Reading the interface of a minibinder for a YtkA-like protein

The starting design is a 65-residue minibinder with five strands and a helix. It sits against both the helical region and the strands of its target, a YtkA-like domain-containing protein from Gemmatimonadota. All structures and outcomes here come from computational prediction of the interface, not from measurement.

Target sequence: MNPHGRMATLLLLSTLFAGGCRGEMETGDPGLILDLAISPTPPAVGQARLIISLEDSAGAPVDGAEILVEGNMSHAGMAPVVDTALAEGPGRYGIADFRFTMAGDWVLTLRATLPDGRWVQAGKATNVVGDMGGGR

Starting binder sequence: DLPEYFLYRLIGDNGDLRAKQITREEAEELLRSQKDVELITETDEYRMYRFEDDDGNVYFLRVPQ

This is the structural model for those sequences.
């Protein structure tokens, strides 16, 4: 029996997020920092504002990206919600009318791609409440 | 071009995910070795799974179809 599939899953996960040991592709360009905030927090079913920033490792804004957002929830068989962000200022992008289609746990993933071919990914997990829950 | 596999780890308590591109072999090993892997999304283009490690860290794995 070949136990190499038993390679410490712990080791694999630690190595992937410690960097280095892989020696291969990272999450796109390591000099790009992509971040997402959601307003309101927590969002409810319906419209939410996604607030996105893209910066280099020195904290300088990065403009000109195409940013694709995909929202997935934890139920099998649901179509992801897909949208693209608009530029809103230096290193800033947004989606004013992102629609959460159901209450529950969601994962949002983002990919930013620059004209020169650099790219980066990030994401955010969030709960989405029904009926504007959570007591405004 | 080539099929892309992404692993996301939930960082802190704000919902932030740190993403890594991984190899097919690494994705297959995670799917084989992790207990209680949950399929959360399936489309014509990809599947997404959720799992936790022994320390309670939460991960999402995106596998192209």
């Amino acid at each position: 029996m070949n136990p190499h599939g038993r390679m410490a899953t712990l080791l694999l996960l630690s190595t992937l997020f410690a960097g280095g040991c892989r020696g291969e592709m990272e999450t796109g360009d390591p000099g790009l920092i992509l971040d997402l905030a959601i307003s309101p927090t927590p969002p409810a079913v319906g419209q939410a504002r996604l607030i996105i920033s893209l910066e280099d490792s020195a904290g300088a804004p990065v403009d000109g990206a195409e940013i694709l957002v995909e929202g997935n929830m934890s139920h099998a068989g649901m179509a992801p919600v897909v949208d693209t962000a608009l530029a809103e200022g230096p290193g800033r992008y947004g989606i004013a009318d992102f629609r959460f289609t159901m209450a529950g746990d969601w994962v949002l993933t983002l990919r930013a791609t620059l004209p020169d071919g650099r790219w980066v990914q990030a994401g955010k997990a969030t709960n989405v409440v029904g009926d504007m829950g959570g007591g405004r | 071009d080539l099929p892309e596999y992404f692993l996301y780890r939930l960082i802190g308590d704000n919902g932030d995910l740190r993403a890594k591109q991984i190899t097919r072999e690494e994705a297959e090993e995670l799917l084989r070795s992790q207990k209680d892997v949950e399929l959360i999304t399936e489309t014509d283009e990809y599947r997404m799974y959720r799992f936790e490690d022994d320390d309670g860290n939460v991960y999402f794995l995106r596998v192209p179809q």

The binder's second strand pairs, backbone to backbone, with the target strand at G123. Its first strand lies across target T109, W119 and Q121, while its later strands reach target E70, N72 and V107. Elsewhere, the binder's helix and several strand residues cover a greasy helical patch formed by target L12, L13, L16 and F17. Each candidate makes one binder substitution in the best design so far.

What does Y59->E, in the fifth strand, do? Prediction: it scores about level with the starting design and is not kept. Tyrosine rests against target L13 and F17, whereas glutamate finds no lasting partner, and nearby packing on target L12, L16 and F17 also thins. A charge is a poor match for this nonpolar patch, so the contacts do not explain the tolerance.

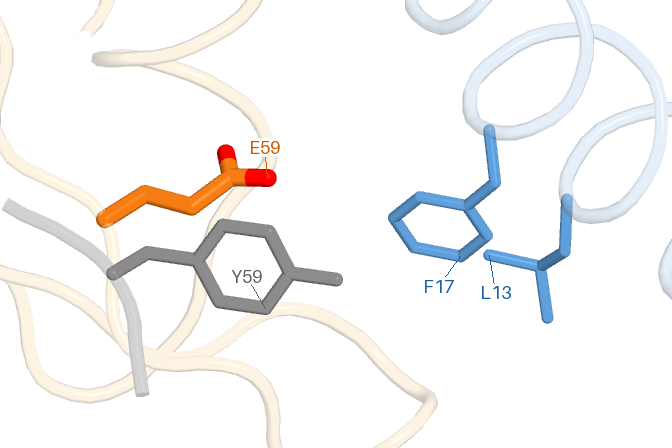
Y59->E near target L13 and F17, with the old side chain gray, the new one orange and target residues blue. Here and below, any dashes link polar atoms that lie close in one sampled model; the discussion ignores those that don't recur across predictions.

How does R9->K, in the first strand, fare? Prediction: the effect is roughly neutral, and arginine stays. Both side chains carry a positive charge on a hydrocarbon stem, and both lean on target F17. Binder K20 gains a hydrogen bond to the backbone of target M25, with no evident benefit.

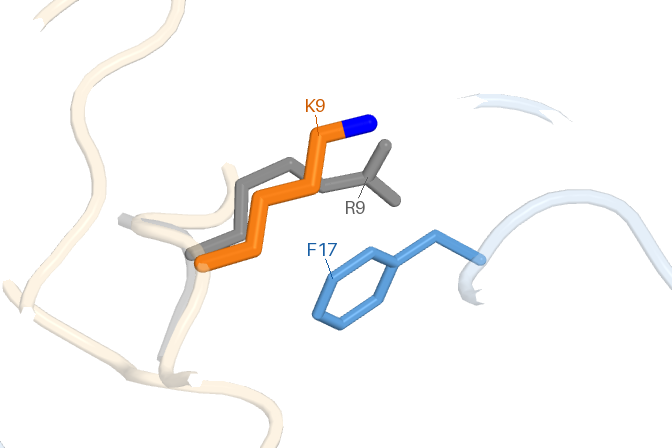
R9->K beside target F17.

What follows from L17->N, in the second strand? Prediction: the candidate is a far poorer predicted binder. Leucine shares a backbone hydrogen bond with target G123 and nestles against G123 and K124. With asparagine, the binder cannot be reliably placed. A polar side chain could still make that backbone bond, which suggests that leucine's nonpolar bulk supports the strand pairing.

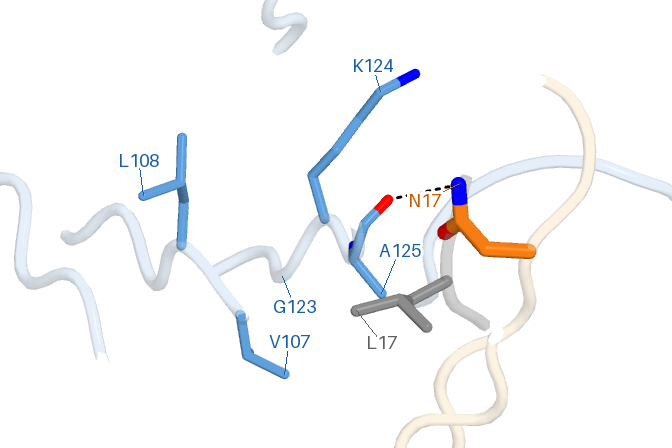
L17->N with target V107, L108, G123, K124 and A125.

Further along that strand, what does Q21->F bring? Prediction: it is disfavored by the calculation. Glutamine lies against target W119, while phenylalanine meets target E26 through packing and a backbone hydrogen bond. Binder L2 and P3 now reach target W119, and binder M48 reaches target N72, but the salt bridge from binder E4 to target R111 disappears. The new contacts may not repay those they displace.

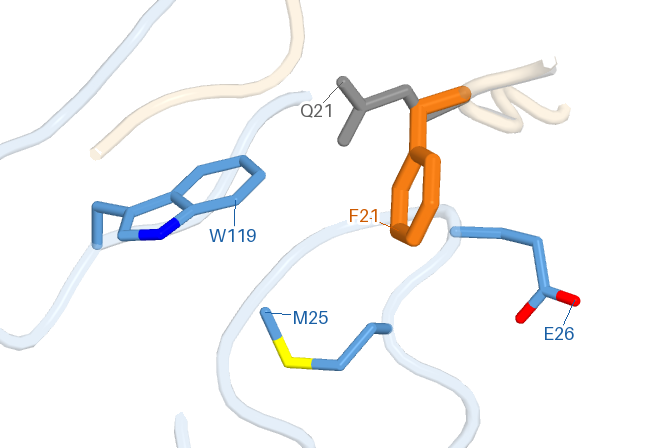
Q21->F with target M25, E26 and W119.

What happens with M48->T, in the fourth strand? Prediction: it scores far below the starting design. Methionine only grazes target N72, V107 and T109, yet threonine leaves the complex without a dependable arrangement. Such light contacts hardly explain the loss. Perhaps the short, branched side chain fails to fill space that supports the binder's face.

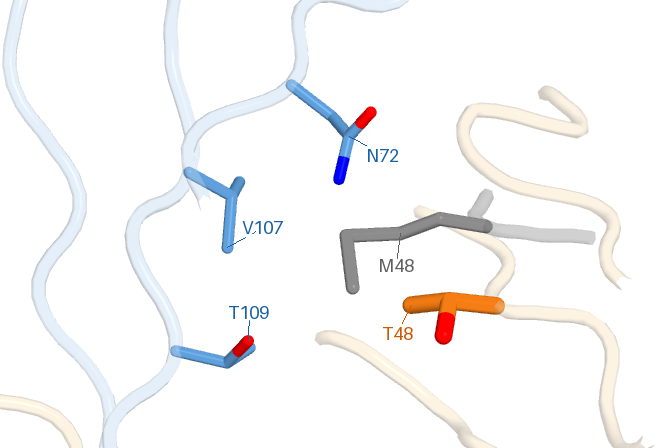
M48->T near target N72, V107 and T109.

How does K20->M, in the second strand, compare? Prediction: the calculation has no real preference, so lysine remains. Lysine touches target L16 and F17, hydrogen bonds to the L16 backbone and forms a salt bridge with target E26. Methionine lies against target L16 and E26 and makes a backbone hydrogen bond with the latter, while binder M48 gains contact with target N72. The exchanges appear to balance.

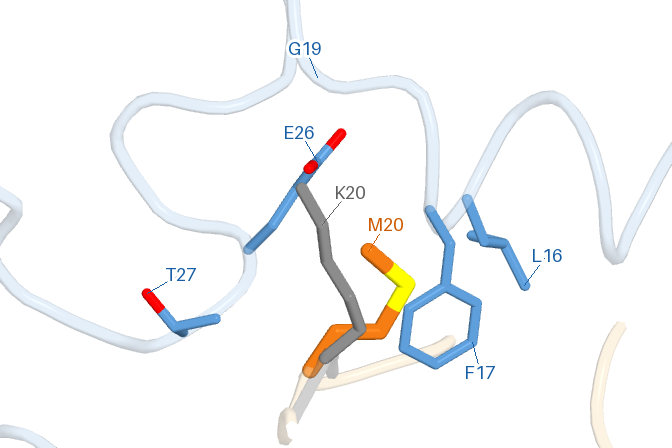
K20->M among target L16, F17, G19, E26 and T27.

What is the result of L7->Q, in the first strand? Prediction: it scores much like the starting design and is set aside. Leucine's contact with target F17 has no steady replacement in the polar glutamine. Binder R9 and R18 also stop packing against F17, and binder K20 against target L16. These losses leave the even result unexplained.

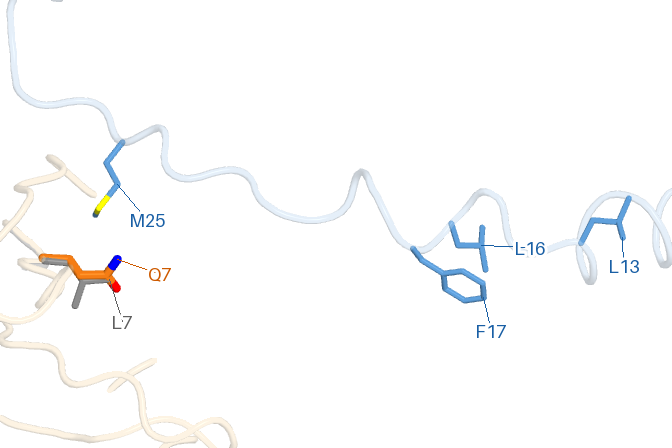
L7->Q with target L13, L16, F17 and M25.

Next door, how does F6->W do? Prediction: the effect on modelled binding is negative. Phenylalanine sits against target W119 and Q121, and tryptophan keeps both while adding target T27. The extra contact does not make a better design, possibly because the larger rigid ring is harder to accommodate.

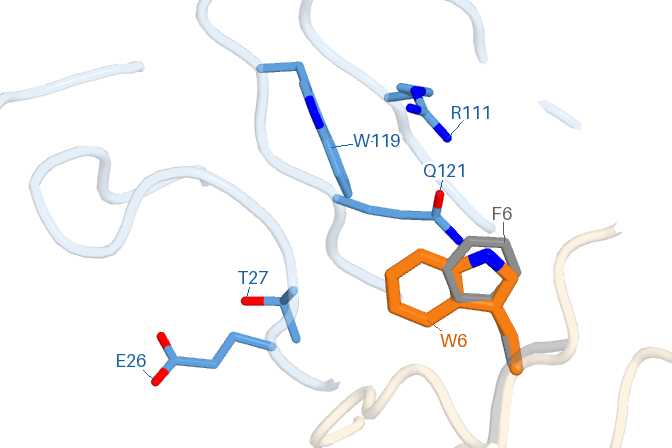
F6->W with target E26, T27, R111, W119 and Q121.

What about F6->M at the same position? Prediction: this is a better predicted binder, and it becomes the best design so far. Methionine keeps the contact with target Q121 and touches target T27 in place of W119. Tryptophan reaches T27 too, so that contact is an unlikely explanation alone. A slimmer, flexible nonpolar chain may simply fit more easily than a ring.

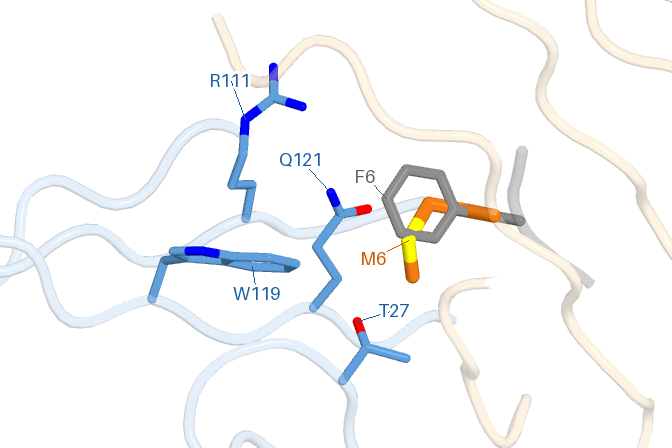
F6->M with target T27, R111, W119 and Q121.

With M6 carried forward, what does Y8->P do in the first strand? Prediction: it is strongly disfavored. Tyrosine covers target T109 and hydrogen bonds to target Q121, while the proline candidate has no trustworthy placement. Proline lacks the aromatic ring, the hydroxyl and the backbone hydrogen used in strand pairing, so it may harm both the interface and the binder's own sheet.

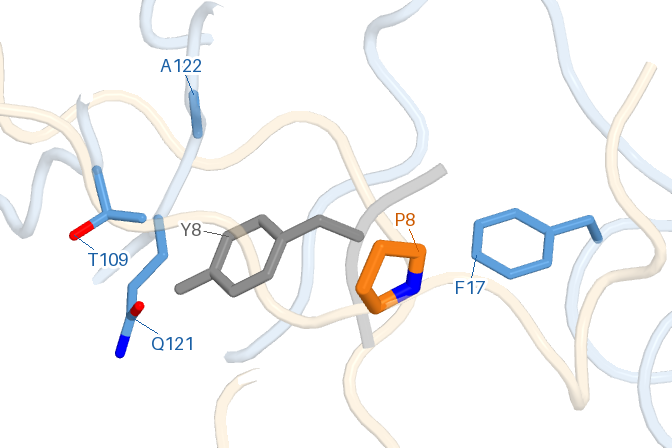
Y8->P laid onto the earlier design's pose, with target F17, T109, Q121 and A122.

Where does R18->V, in the second strand, land? Prediction: about even with the best design so far, which is unchanged. Arginine and valine both press against target F17. This suggests that the contact relies on hydrocarbon surface and has little need of the charge.

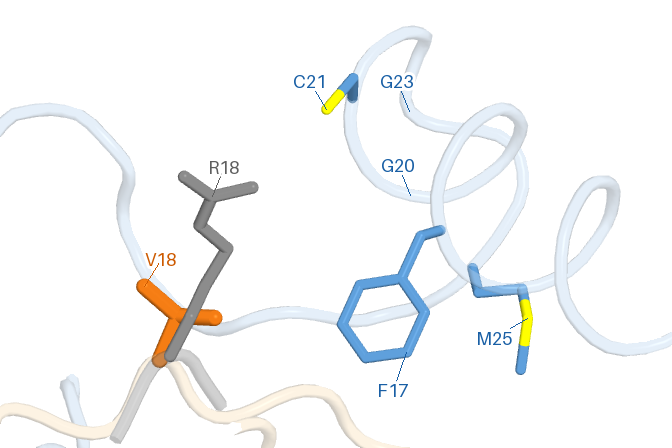
R18->V near target F17, G20, C21, G23 and M25.

What comes of D54->N, in a loop? Prediction: there is little difference, and aspartate is retained. Its salt bridge with target R6 goes when the charge is removed, and asparagine makes no persistent contact. A loop salt bridge can be worth little when water competes for both partners, as may be the case here.

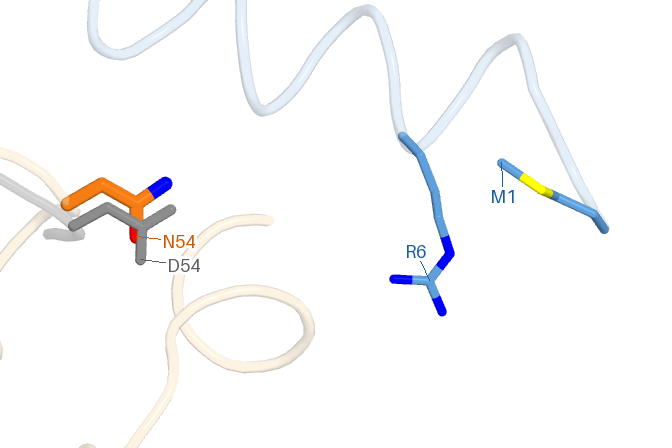
D54->N near target M1 and R6.

How does R62->K, in the fifth strand, turn out? Prediction: it scores above the best design so far and is kept alongside M6. Both residues form a salt bridge with target E70, but arginine also sits close to the positive target R111. Lysine avoids that approach, plausibly easing repulsion. Binder I40 also gains a backbone hydrogen bond with target H75, which may contribute.

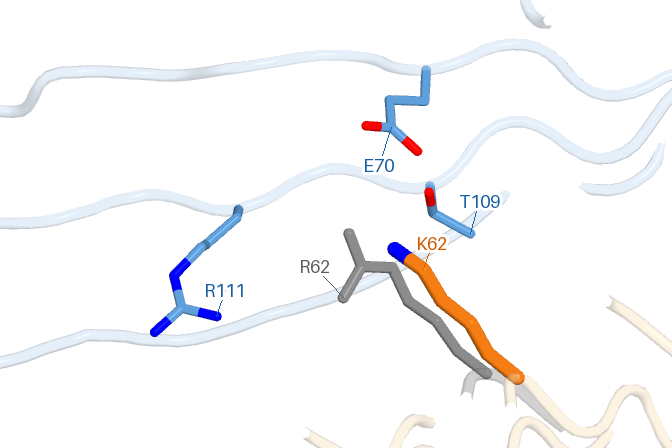
R62->K with target E70, T109 and R111.

What does Q21->Y do to this design? Prediction: it makes a much poorer predicted binder. Glutamine here only brushes target W119, and tyrosine brushes target T27 and W119, while binder Q34 loses contact with target T9. These small changes do not account for so large a drop. Together with the phenylalanine result, it suggests that aromatic bulk is unwelcome at this second-strand position.

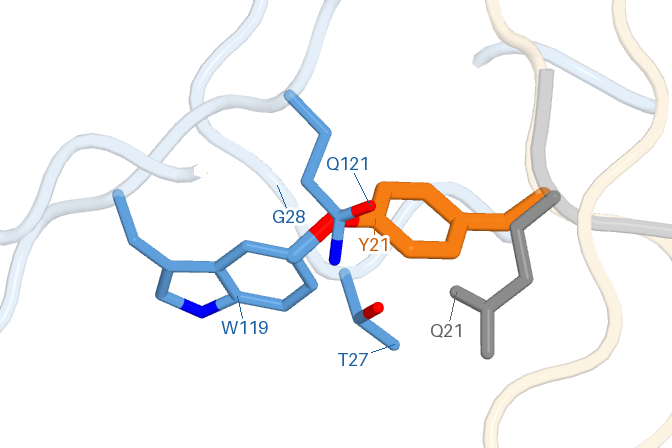
Q21->Y with target T27, G28, W119 and Q121.

How does L7->Q fare with M6 and K62 present? Prediction: the effect is strongly negative, and leucine stays. As before, binder positions 7, 9 and 18 lose their packing against target F17, and binder K20 against target L16. This time the binder also shifts on the target. Its placement seems to depend more on leucine now, though neither retained substitution can be singled out as the cause.

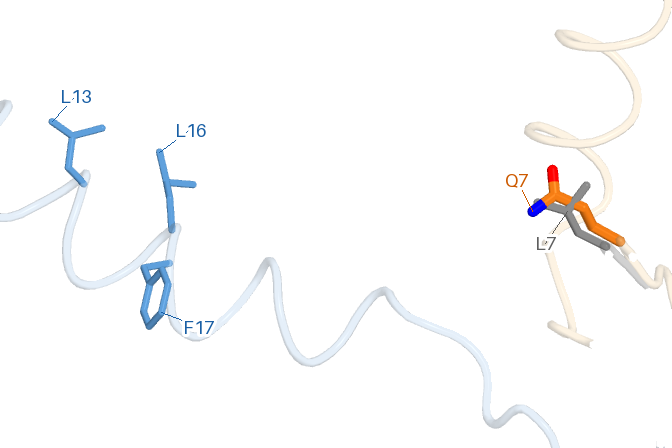
L7->Q with target L13, L16 and F17.

How does R9->K fare with M6 and K62 present? Prediction: it is favored by the calculation and joins them in the best design so far. Lysine rests on target F17 just as arginine does, so the contacts offer no reason for the gain. The same substitution is neutral in the starting design, a sign that its value depends on the surrounding sequence.

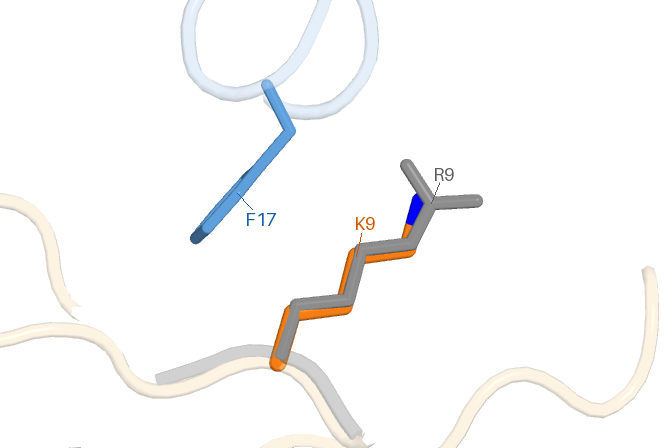
R9->K next to target F17.

What happens with M6->F, which restores the original residue? Prediction: it scores below the best design so far, so methionine stays. In this setting both side chains touch target W119 and Q121. Methionine is preferred even without a contact to target T27, supporting the idea that its shape or flexibility is what counts.

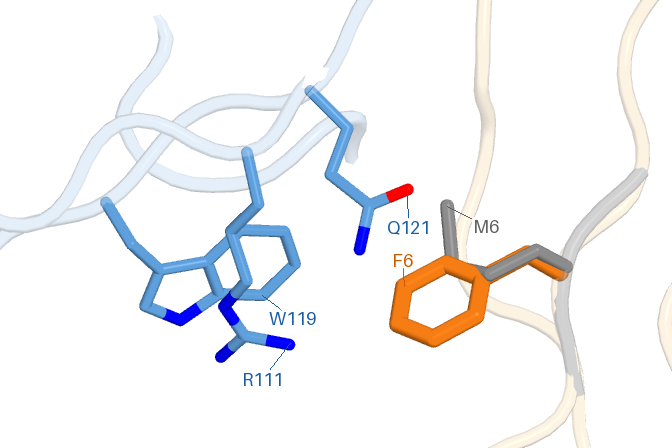
M6->F with target R111, W119 and Q121.

The best design overall combines F6->M, R62->K and R9->K. It is a far better predicted binder than the start, and its interface is modelled with confidence.

Final binder sequence: DLPEYMLYKLIGDNGDLRAKQITREEAEELLRSQKDVELITETDEYRMYRFEDDDGNVYFLKVPQ

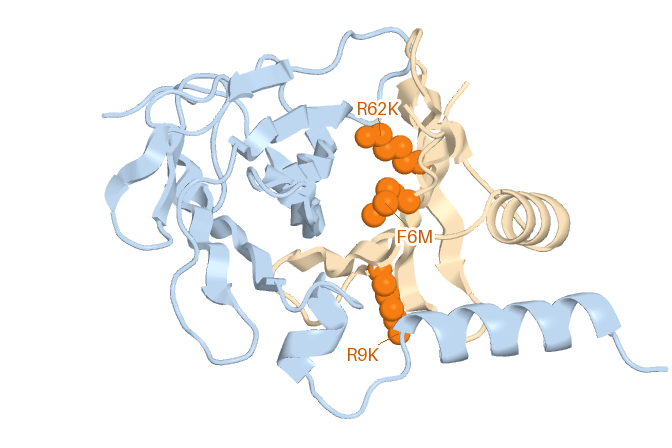
The whole final complex, with the target pale blue, the binder pale orange and side chains that differ from the start as orange spheres.

Against the target's strands, the predictions favor a binder with nonpolar L17 beside target G123 and K124, Y8 offering a ring and a hydrogen bond to target T109 and Q121, and long, flexible M48 near target V107. Each is tested with only one replacement, but asparagine, proline and threonine, respectively, are heavily disfavored. Binder position 6 does best with methionine, and position 21 with glutamine, so the calculations advise against aromatic rings at either. Lysine is preferred to arginine at binder position 62, near target E70 and R111, although its salt bridge is not among the final model's contacts.

Around target F17, the predictions favor nonpolar leucine at binder position 7 and lysine at 9, preferences that emerge once M6 and K62 are present. Binder positions 18, 20, 54 and 59 each tolerate the one replacement tried. That tolerance needs rechecking as a design changes, since glutamine at position 7 looks harmless at the start and is a residue to avoid in the improved binder.